Designing a minibinder against a MaoC-like domain-containing protein

The target is the MaoC-like domain-containing protein from Betaproteobacteria bacterium.

Target sequence: MNAELAAASLGTEFRGRPRKLTHARALALSGGPFDLPVWPEKNLHTDRDAAREAGLAEIVVSGTQWVGYTVGLLVELCGPAWFAHGEIEHRITRSVPIDETLMPVATLAARESVPSGVRVVFSVRCENGAGEQVLVGKASCLLPVGSER

Starting binder sequence: MLFDKDHFRLKPEDRNDASVFLVTLSQVQDYLEGDISPEELINAVRALKKAYGNRKLFKKIAKRIVRIIPDDDLRKELIEILTKED

Predicted starting complex, target first:
């Protein structure tokens, strides 16, 4: 368990790294396997002409990209216990054009001592530069004895 | 929500594989943007490999993610970490 989480009161916000969603980041997720004969694949997440044909002014970033940023924050807070006991439900609530900056946020909503350790519950969101939510959700993790310290 | 549709199964291991893939991808992207150093990326990938023992997933990650890294020595080291059997 992260030391800041161990000391935190309910309602504490944990903010992850802000990330600008550059074309390089979009290609890394949405460009397909790099060993394809034609890499990157052209689609609405990688190619402006393909986005225009779909009726968009710009490339839009796949929502799974900032799901990764949100889960990365939860791994940072919960440590290895996340991979054994972590759970998340989420919704993507806005599209995000390329070059937007996003920041994941986890708010500590509950903490419960149980015989096997501590269960923590977060509300999660991801925000754009205007403070609008592009992801909302809820996550929980059992932190076994010895990890809550 | 990742598990709203019938073709997205609710098995914990399937959800955890997607999480590991996306977290590793985020770290590679952070390196490509200069947000973390090569040493930080190596350490993060090594820690993730130790924390999550799924050889098929890490071979898939190696094929898809770390081969976009232009530095040949770093790329080879990351592939070795991800594909080495324990």
């Amino acid at each position: 368990m992260n030391a800041e989480l161990a000391a935190a009161s309910l309602g504490t916000e944990f903010r992850g790294r802000p990330r600008k969603l550059t074309h390089a980041r979009a290609l890394a997720l949405s460009g397909g396997p790099f060993d394809l004969p034609v890499w990157p694949e052209k689609n609405l997440h990688t190619d402006r002409d393909a986005a225009r044909e779909a009726g968009l002014a710009e490339i839009v970033v796949s929502g799974t990209q900032w799901v990764g940023y949100t889960v990365g924050l939860l791994v940072e807070l919960c440590g290895p216990a996340w991979f054994a006991h972590g759970e998340i439900e989420h919704r993507i609530t806005r599209s995000v054009p390329i070059d937007e900056t996003l920041m994941p946020v986890a708010t500590l909503a509950a903490r419960e001592s149980v015989p096997s350790g501590v269960r923590v519950v977060f509300s999660v969101r991801c925000e754009n530069g205007a403070g609008e939510q592009v992801l909302v959700g809820k996550a929980s993790c059992l932190l076994p004895v010895g990890s809550e310290r | 929500m990742l598990f709203d549709k019938d073709h997205f199964r609710l098995k914990p291991e399937d959800r955890n594989d997607a999480s590991v893939f996306l977290v590793t991808l985020s770290q590679v992207q952070d390196y490509l943007e200069g947000d973390i150093s090569p040493e930080e990326l190596i350490n993060a990938v090594r820690a993730l490999k130790k924390a999550y023992g799924n050889r098929k997933l890490f071979k898939k990650i190696a094929k898809r993610i770390v081969r976009i890294i232009p530095d040949d020595d770093l790329r080879k080291e990351l592939i070795e970490i991800l594909t080495k059997e324990d």

Every structure and binding outcome described here is predicted by computation, not measured.

1. What does the mutation E33R do? In the binder's first helix, E33 hydrogen-bonds to target T22 and rests against T22 and R25. Result: The candidate is a far poorer predicted binder, and the starting design remains the parent sequence. No reliable bound arrangement emerges, so the new contacts are unknown. A positive side chain beside target R25 probably meets repulsion.

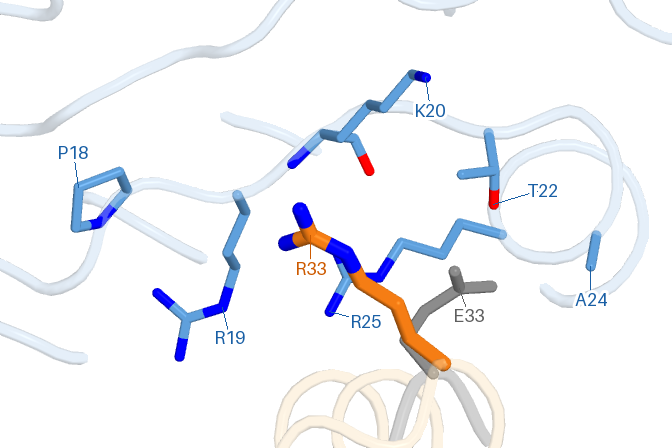
E33R near target T22 and R25, with the old side chain in gray, the new one in orange and target residues in blue. Each close-up shows one of several predicted models, with close polar atoms joined by dashes; the discussion ignores those that don't recur across predictions.

2. Binder S19, also in the first helix, only grazes target V71 and W82. How does S19D fare? Result: It is predicted to bind more tightly and becomes the parent sequence. The binder shifts on the target, and D19 lies against V71 and hydrogen-bonds to W82. Aspartate reaches farther than serine, which may let it accept a hydrogen bond in this otherwise greasy patch. The gain comes despite the loss of a hydrogen bond between binder Q29 and target Y69.

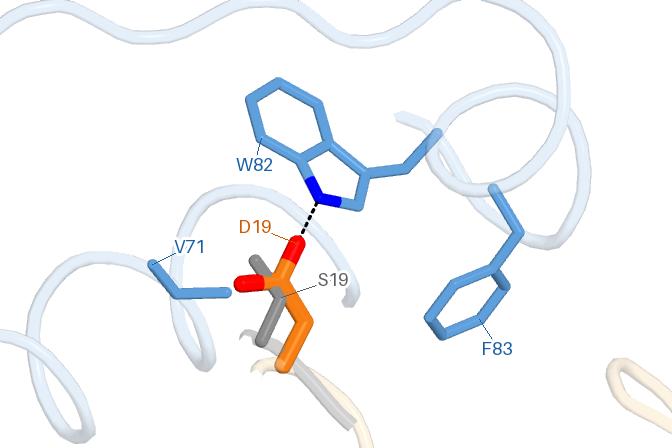
S19D beside target V71, W82 and F83.

3. Near the start of the same helix, binder N16 touches target F83 and hydrogen-bonds to its backbone. What follows from N16K? Result: This candidate is a better predicted binder, and the mutation is carried forward. K16 still touches F83 but now hydrogen-bonds to the backbone of target G86, while binder D30 loses some contact with target R19. Lysine's long carbon chain can plausibly lie along the aromatic ring as its amino group reaches a more distant carbonyl.

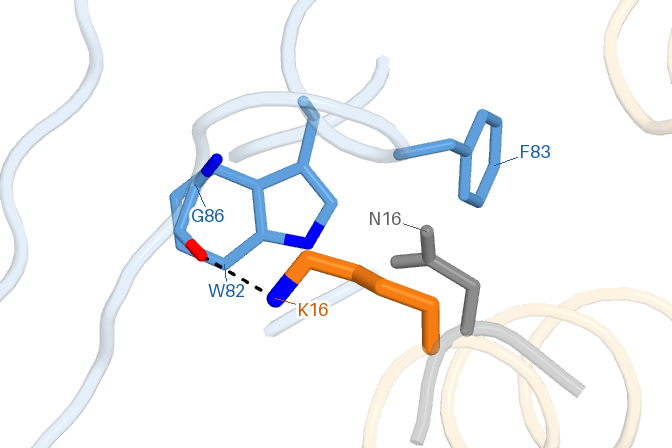
N16K with target W82, F83 and G86.

4. The neighboring binder residue, R15, hydrogen-bonds to the backbone of target I88. Does R15N change the prediction? Result: Predicted binding is about the same, and the parent sequence keeps R15. The binder shifts, and the shorter N15 finds no lasting partner on the target. The arginine's hydrogen bond seems to be dispensable, or else the shift makes up for it.

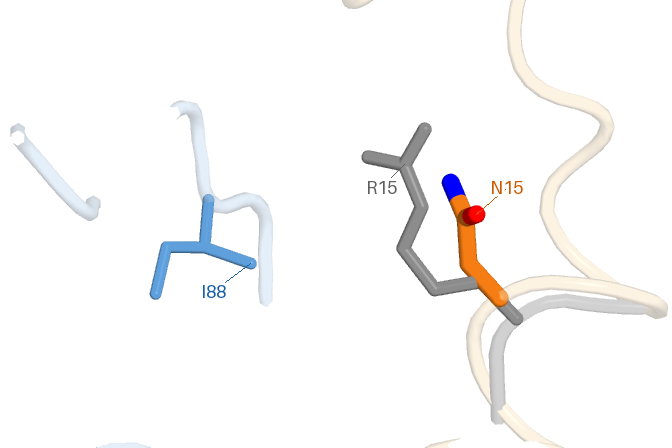
R15N and target I88.

5. Binder D19 contacts target V71 and hydrogen-bonds to W82. What happens with D19V, which puts a nonpolar side chain there? Result: The candidate is predicted to bind far more weakly, so D19 stays. Valine still touches V71, but the bond to W82 is gone, the binder moves, and binder F3 comes against target S95. Together with S19D, this suggests that the position needs a hydrogen-bonding group with enough reach, and that nonpolar contact alone is no substitute.

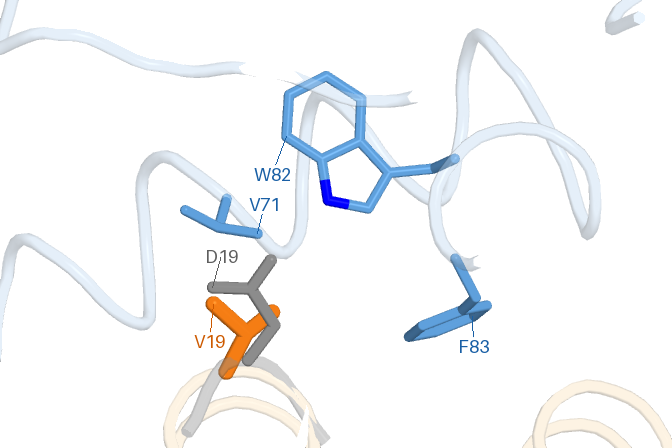
D19V near target V71, W82 and F83.

6. Farther along the first helix, binder Q29 leans on target R25 and hydrogen-bonds to its backbone. What is the effect of Q29E? Result: It is predicted to bind more tightly and joins the parent sequence. E29 forms a salt bridge with R25, hydrogen-bonds to target Q65 and Y69, and sits against R25 and Y69. Glutamate has nearly the shape of glutamine, so the likely advantage is its charge, which suits a site lined by an arginine and other hydrogen-bond donors.

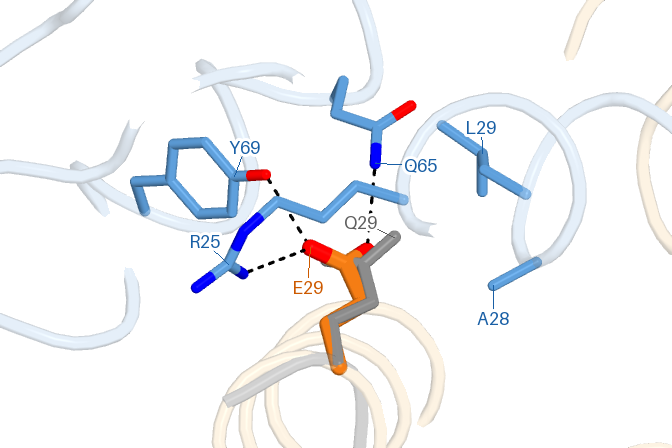
Q29E among target R25, Q65 and Y69.

7. Binder E33 hydrogen-bonds to target T22 and touches both T22 and R25. How does E33D, with the same charge on a shorter side chain, compare? Result: The candidate is a poorer predicted binder and is set aside. D33 makes a salt bridge with R25 but no longer meets T22, and binder H7 loses touch with target T64. Negative charge alone appears insufficient here, and glutamate's extra carbon is probably what brings T22 within reach.

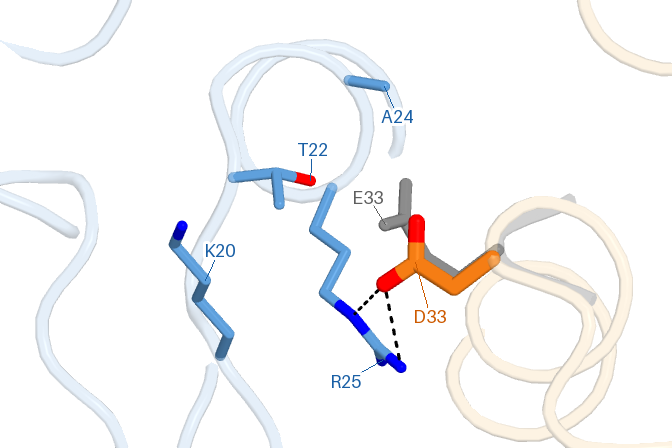
E33D beside target T22 and R25.

8. Binder S26, in the first helix, sits against target Y69. What does S26T do by adding a methyl group? Result: Predicted binding is essentially unchanged, and S26 is retained. T26 touches target R19 as well as Y69. Elsewhere, binder K16 gains a hydrogen bond to the backbone of target W82 and binder R64 meets target G32, while binder L25 parts from target A28. The site seems to have room for the methyl group without rewarding it.

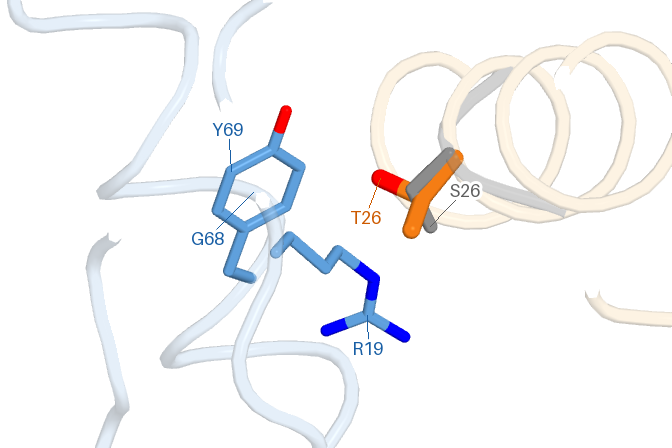
S26T with target R19, G68 and Y69.

9. The parent sequence now carries S19D, N16K and Q29E, and its E33 still hydrogen-bonds to target T22 and touches R25. How does E33R fare in this setting? Result: It is again predicted to bind far more weakly and is dropped. As before, the binder cannot be placed on the target with confidence. The intervening gains do not offset what is probably a charge conflict with the target's nearby arginines.

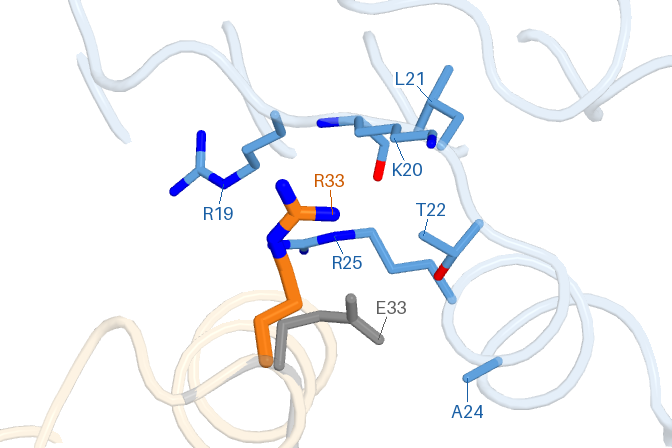
The E33R variant laid onto the earlier design's pose, near target R19, T22 and R25.

10. In the loop before the first helix, binder H7 touches target T64. What comes of H7Y? Result: The candidate is about as good a predicted binder as the parent sequence, which stays as it is. The larger ring of Y7 spreads over target T64, V67 and H90, and binder D4 and V23 meet target L29 and G72, respectively. However, binder D19 loses its hydrogen bond to target W82, so the gains and the loss may cancel.

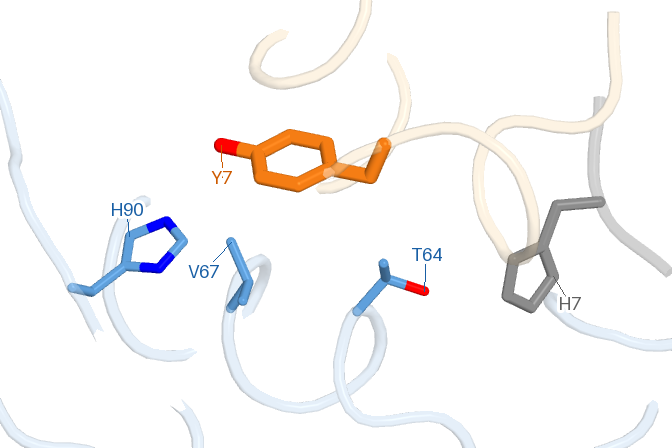
H7Y with target T64, V67 and H90, the old binder laid onto the new pose.

11. In the second helix, binder A51 lies against target P80 and F83. What does the longer side chain of A51M bring? Result: There is no clear change in predicted binding, and A51 stays. Methionine touches the same target residues as alanine. Binder V23 picks up target G72, while binder H7 lets go of target T64. The extra bulk finds no new partner, which may be why it adds nothing.

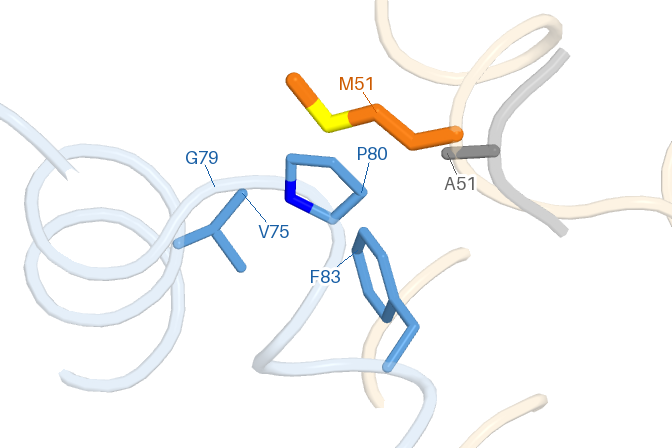
A51M near target V75, P80 and F83.

12. In the loop after the first helix, binder D35 touches target R17 and forms a salt bridge with R25. How does D35E compare? Result: It is predicted to bind about equally well and is not adopted. E35 forms salt bridges with both R17 and R25. Binder D30 also comes against R17 and binder R64 hydrogen-bonds to the backbone of target G32, while binder H7 leaves target T64. An added salt bridge may be worth little when it ties down a more flexible side chain.

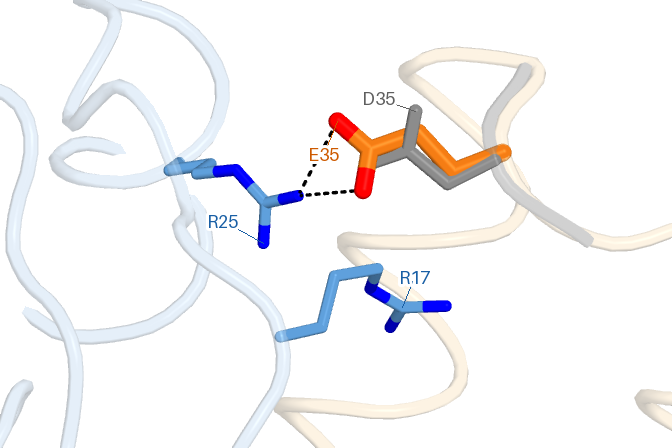
D35E with target R17 and R25.

13. What if the same binder aspartate, next to target R17 and paired with R25, becomes neutral through D35Q? Result: Predicted binding again holds level, and the parent sequence keeps D35. Q35 stays against R17 and hydrogen-bonds to R25 and to the backbone of target P18, while binder L25 loses contact with target A28. Hydrogen bonds can apparently stand in for the salt bridge at this position.

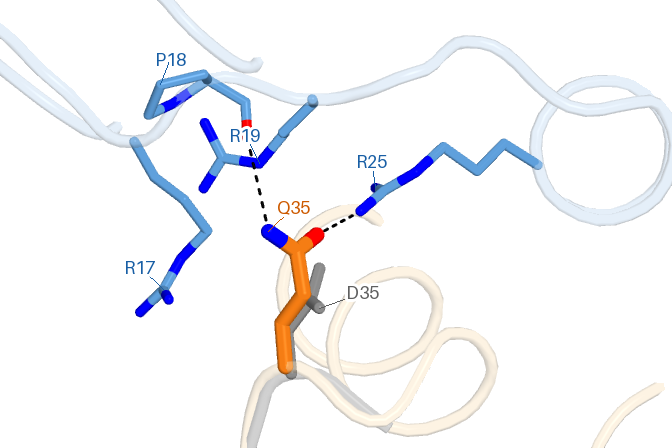
D35Q beside target R17, P18 and R25.

14. Binder E29 has a salt bridge with target R25 and hydrogen bonds to Q65 and Y69. What happens with E29A, which introduces a small, helix-favoring residue? Result: The candidate is a much poorer predicted binder, and E29 remains. Alanine touches R25 but makes none of those polar interactions. Binder L25 also loses target A28, although binder R64 gains a hydrogen bond to the backbone of target G32. Read alongside Q29E, this points to the carboxylate's network as a major support of the interface.

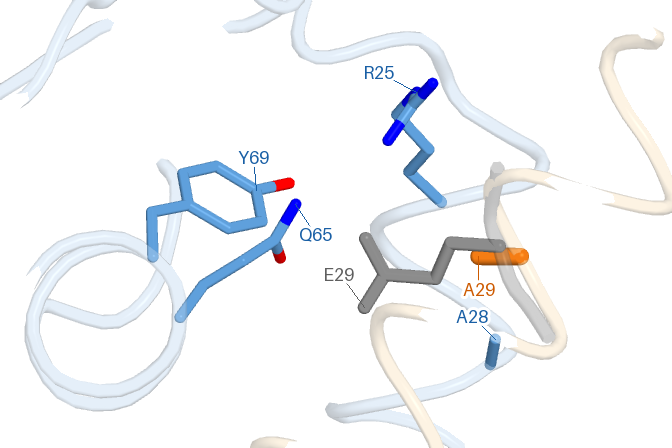
E29A among target R25, A28, Q65 and Y69.

15. In the binder's opening loop, H7 touches target T64, while F8 has no consistent contact with the target. What do H7Y and F8E do together? Result: The candidate is predicted to bind more tightly, and both mutations enter the parent sequence. Y7 hydrogen-bonds through its backbone to T64 and rests on target V67, I88 and H90, whereas E8 only brushes H90. Binder K16 gains a hydrogen bond to the backbone of target W82, and binder D19 meets target F83. H7Y alone makes no clear difference, so F8E may help the loop settle. With no candidate carrying F8E alone, it is unclear whether the gain needs both.

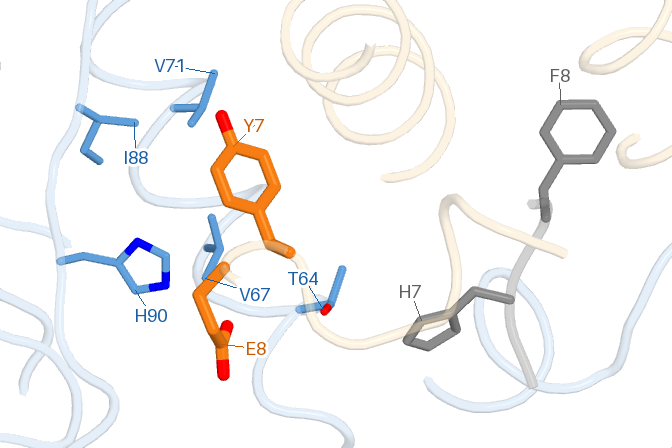
H7Y and F8E with target T64, V67, I88 and H90, the old binder laid onto the new pose.

16. With that loop altered, binder S26 still rests against target Y69. What does S26T do now? Result: Predicted binding is once more about the same, and serine stays. T26 again touches target R19 and Y69, and binder R64 contacts target F34. Either small hydroxyl-bearing side chain seems to fit.

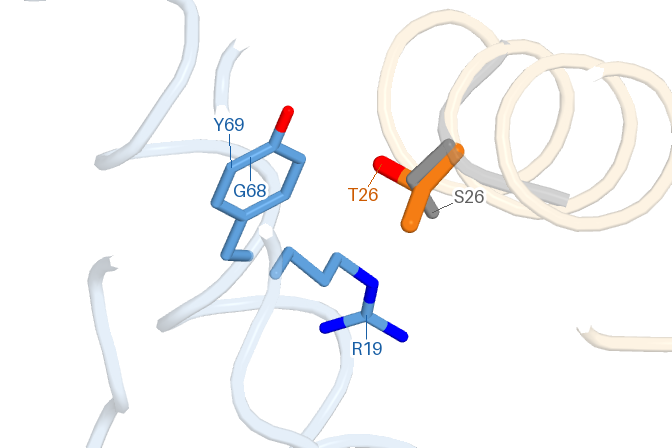
S26T near target R19, G68 and Y69.

The best design overall is candidate 15, which carries H7Y, F8E, N16K, S19D and Q29E. It is predicted to bind far more tightly than the starting design, and its interface is modelled with confidence.

Final binder sequence: MLFDKDYERLKPEDRKDADVFLVTLSQVEDYLEGDISPEELINAVRALKKAYGNRKLFKKIAKRIVRIIPDDDLRKELIEILTKED

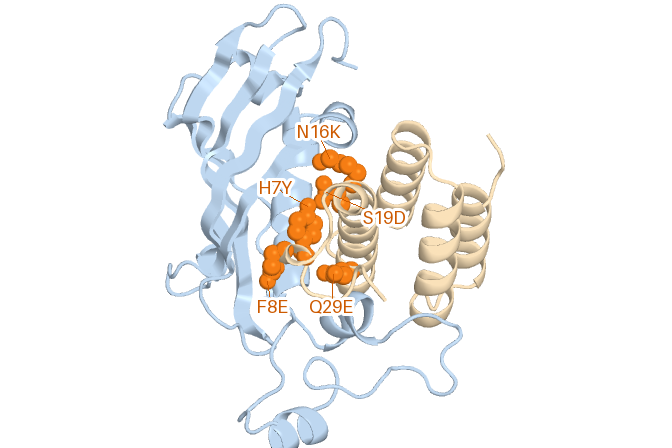
The whole final complex, with the target in pale blue, the binder in pale orange and the side chains that differ from the start as orange spheres.

Against this target, the predictions favor a binder whose first helix presents acidic side chains to target R17, R19 and R25. Glutamate is preferred at binder position 29, where it also reaches target Q65 and Y69, and at position 33, where it reaches target T22. Binder D30 forms salt bridges with these arginines, though no mutation tests it. At the helix's other end, the predictions favor lysine at 16 and aspartate at 19, which combine hydrogen bonds around target W82 and G86 with contact on F83. In the opening loop, they favor binder Y7 together with E8.

Binder V20, L22, V23, L25, L48, A51 and I68 supply nonpolar contact, although only A51 is varied. Some binder positions look tolerant: 15 accepts arginine or asparagine, 26 serine or threonine, 35 an acid or glutamine, and 51 alanine or methionine. Added contacts at 26 and 35 bring no predicted gain. The changes to avoid, by these predictions, are arginine or the shorter aspartate at 33, alanine at 29 and valine at 19.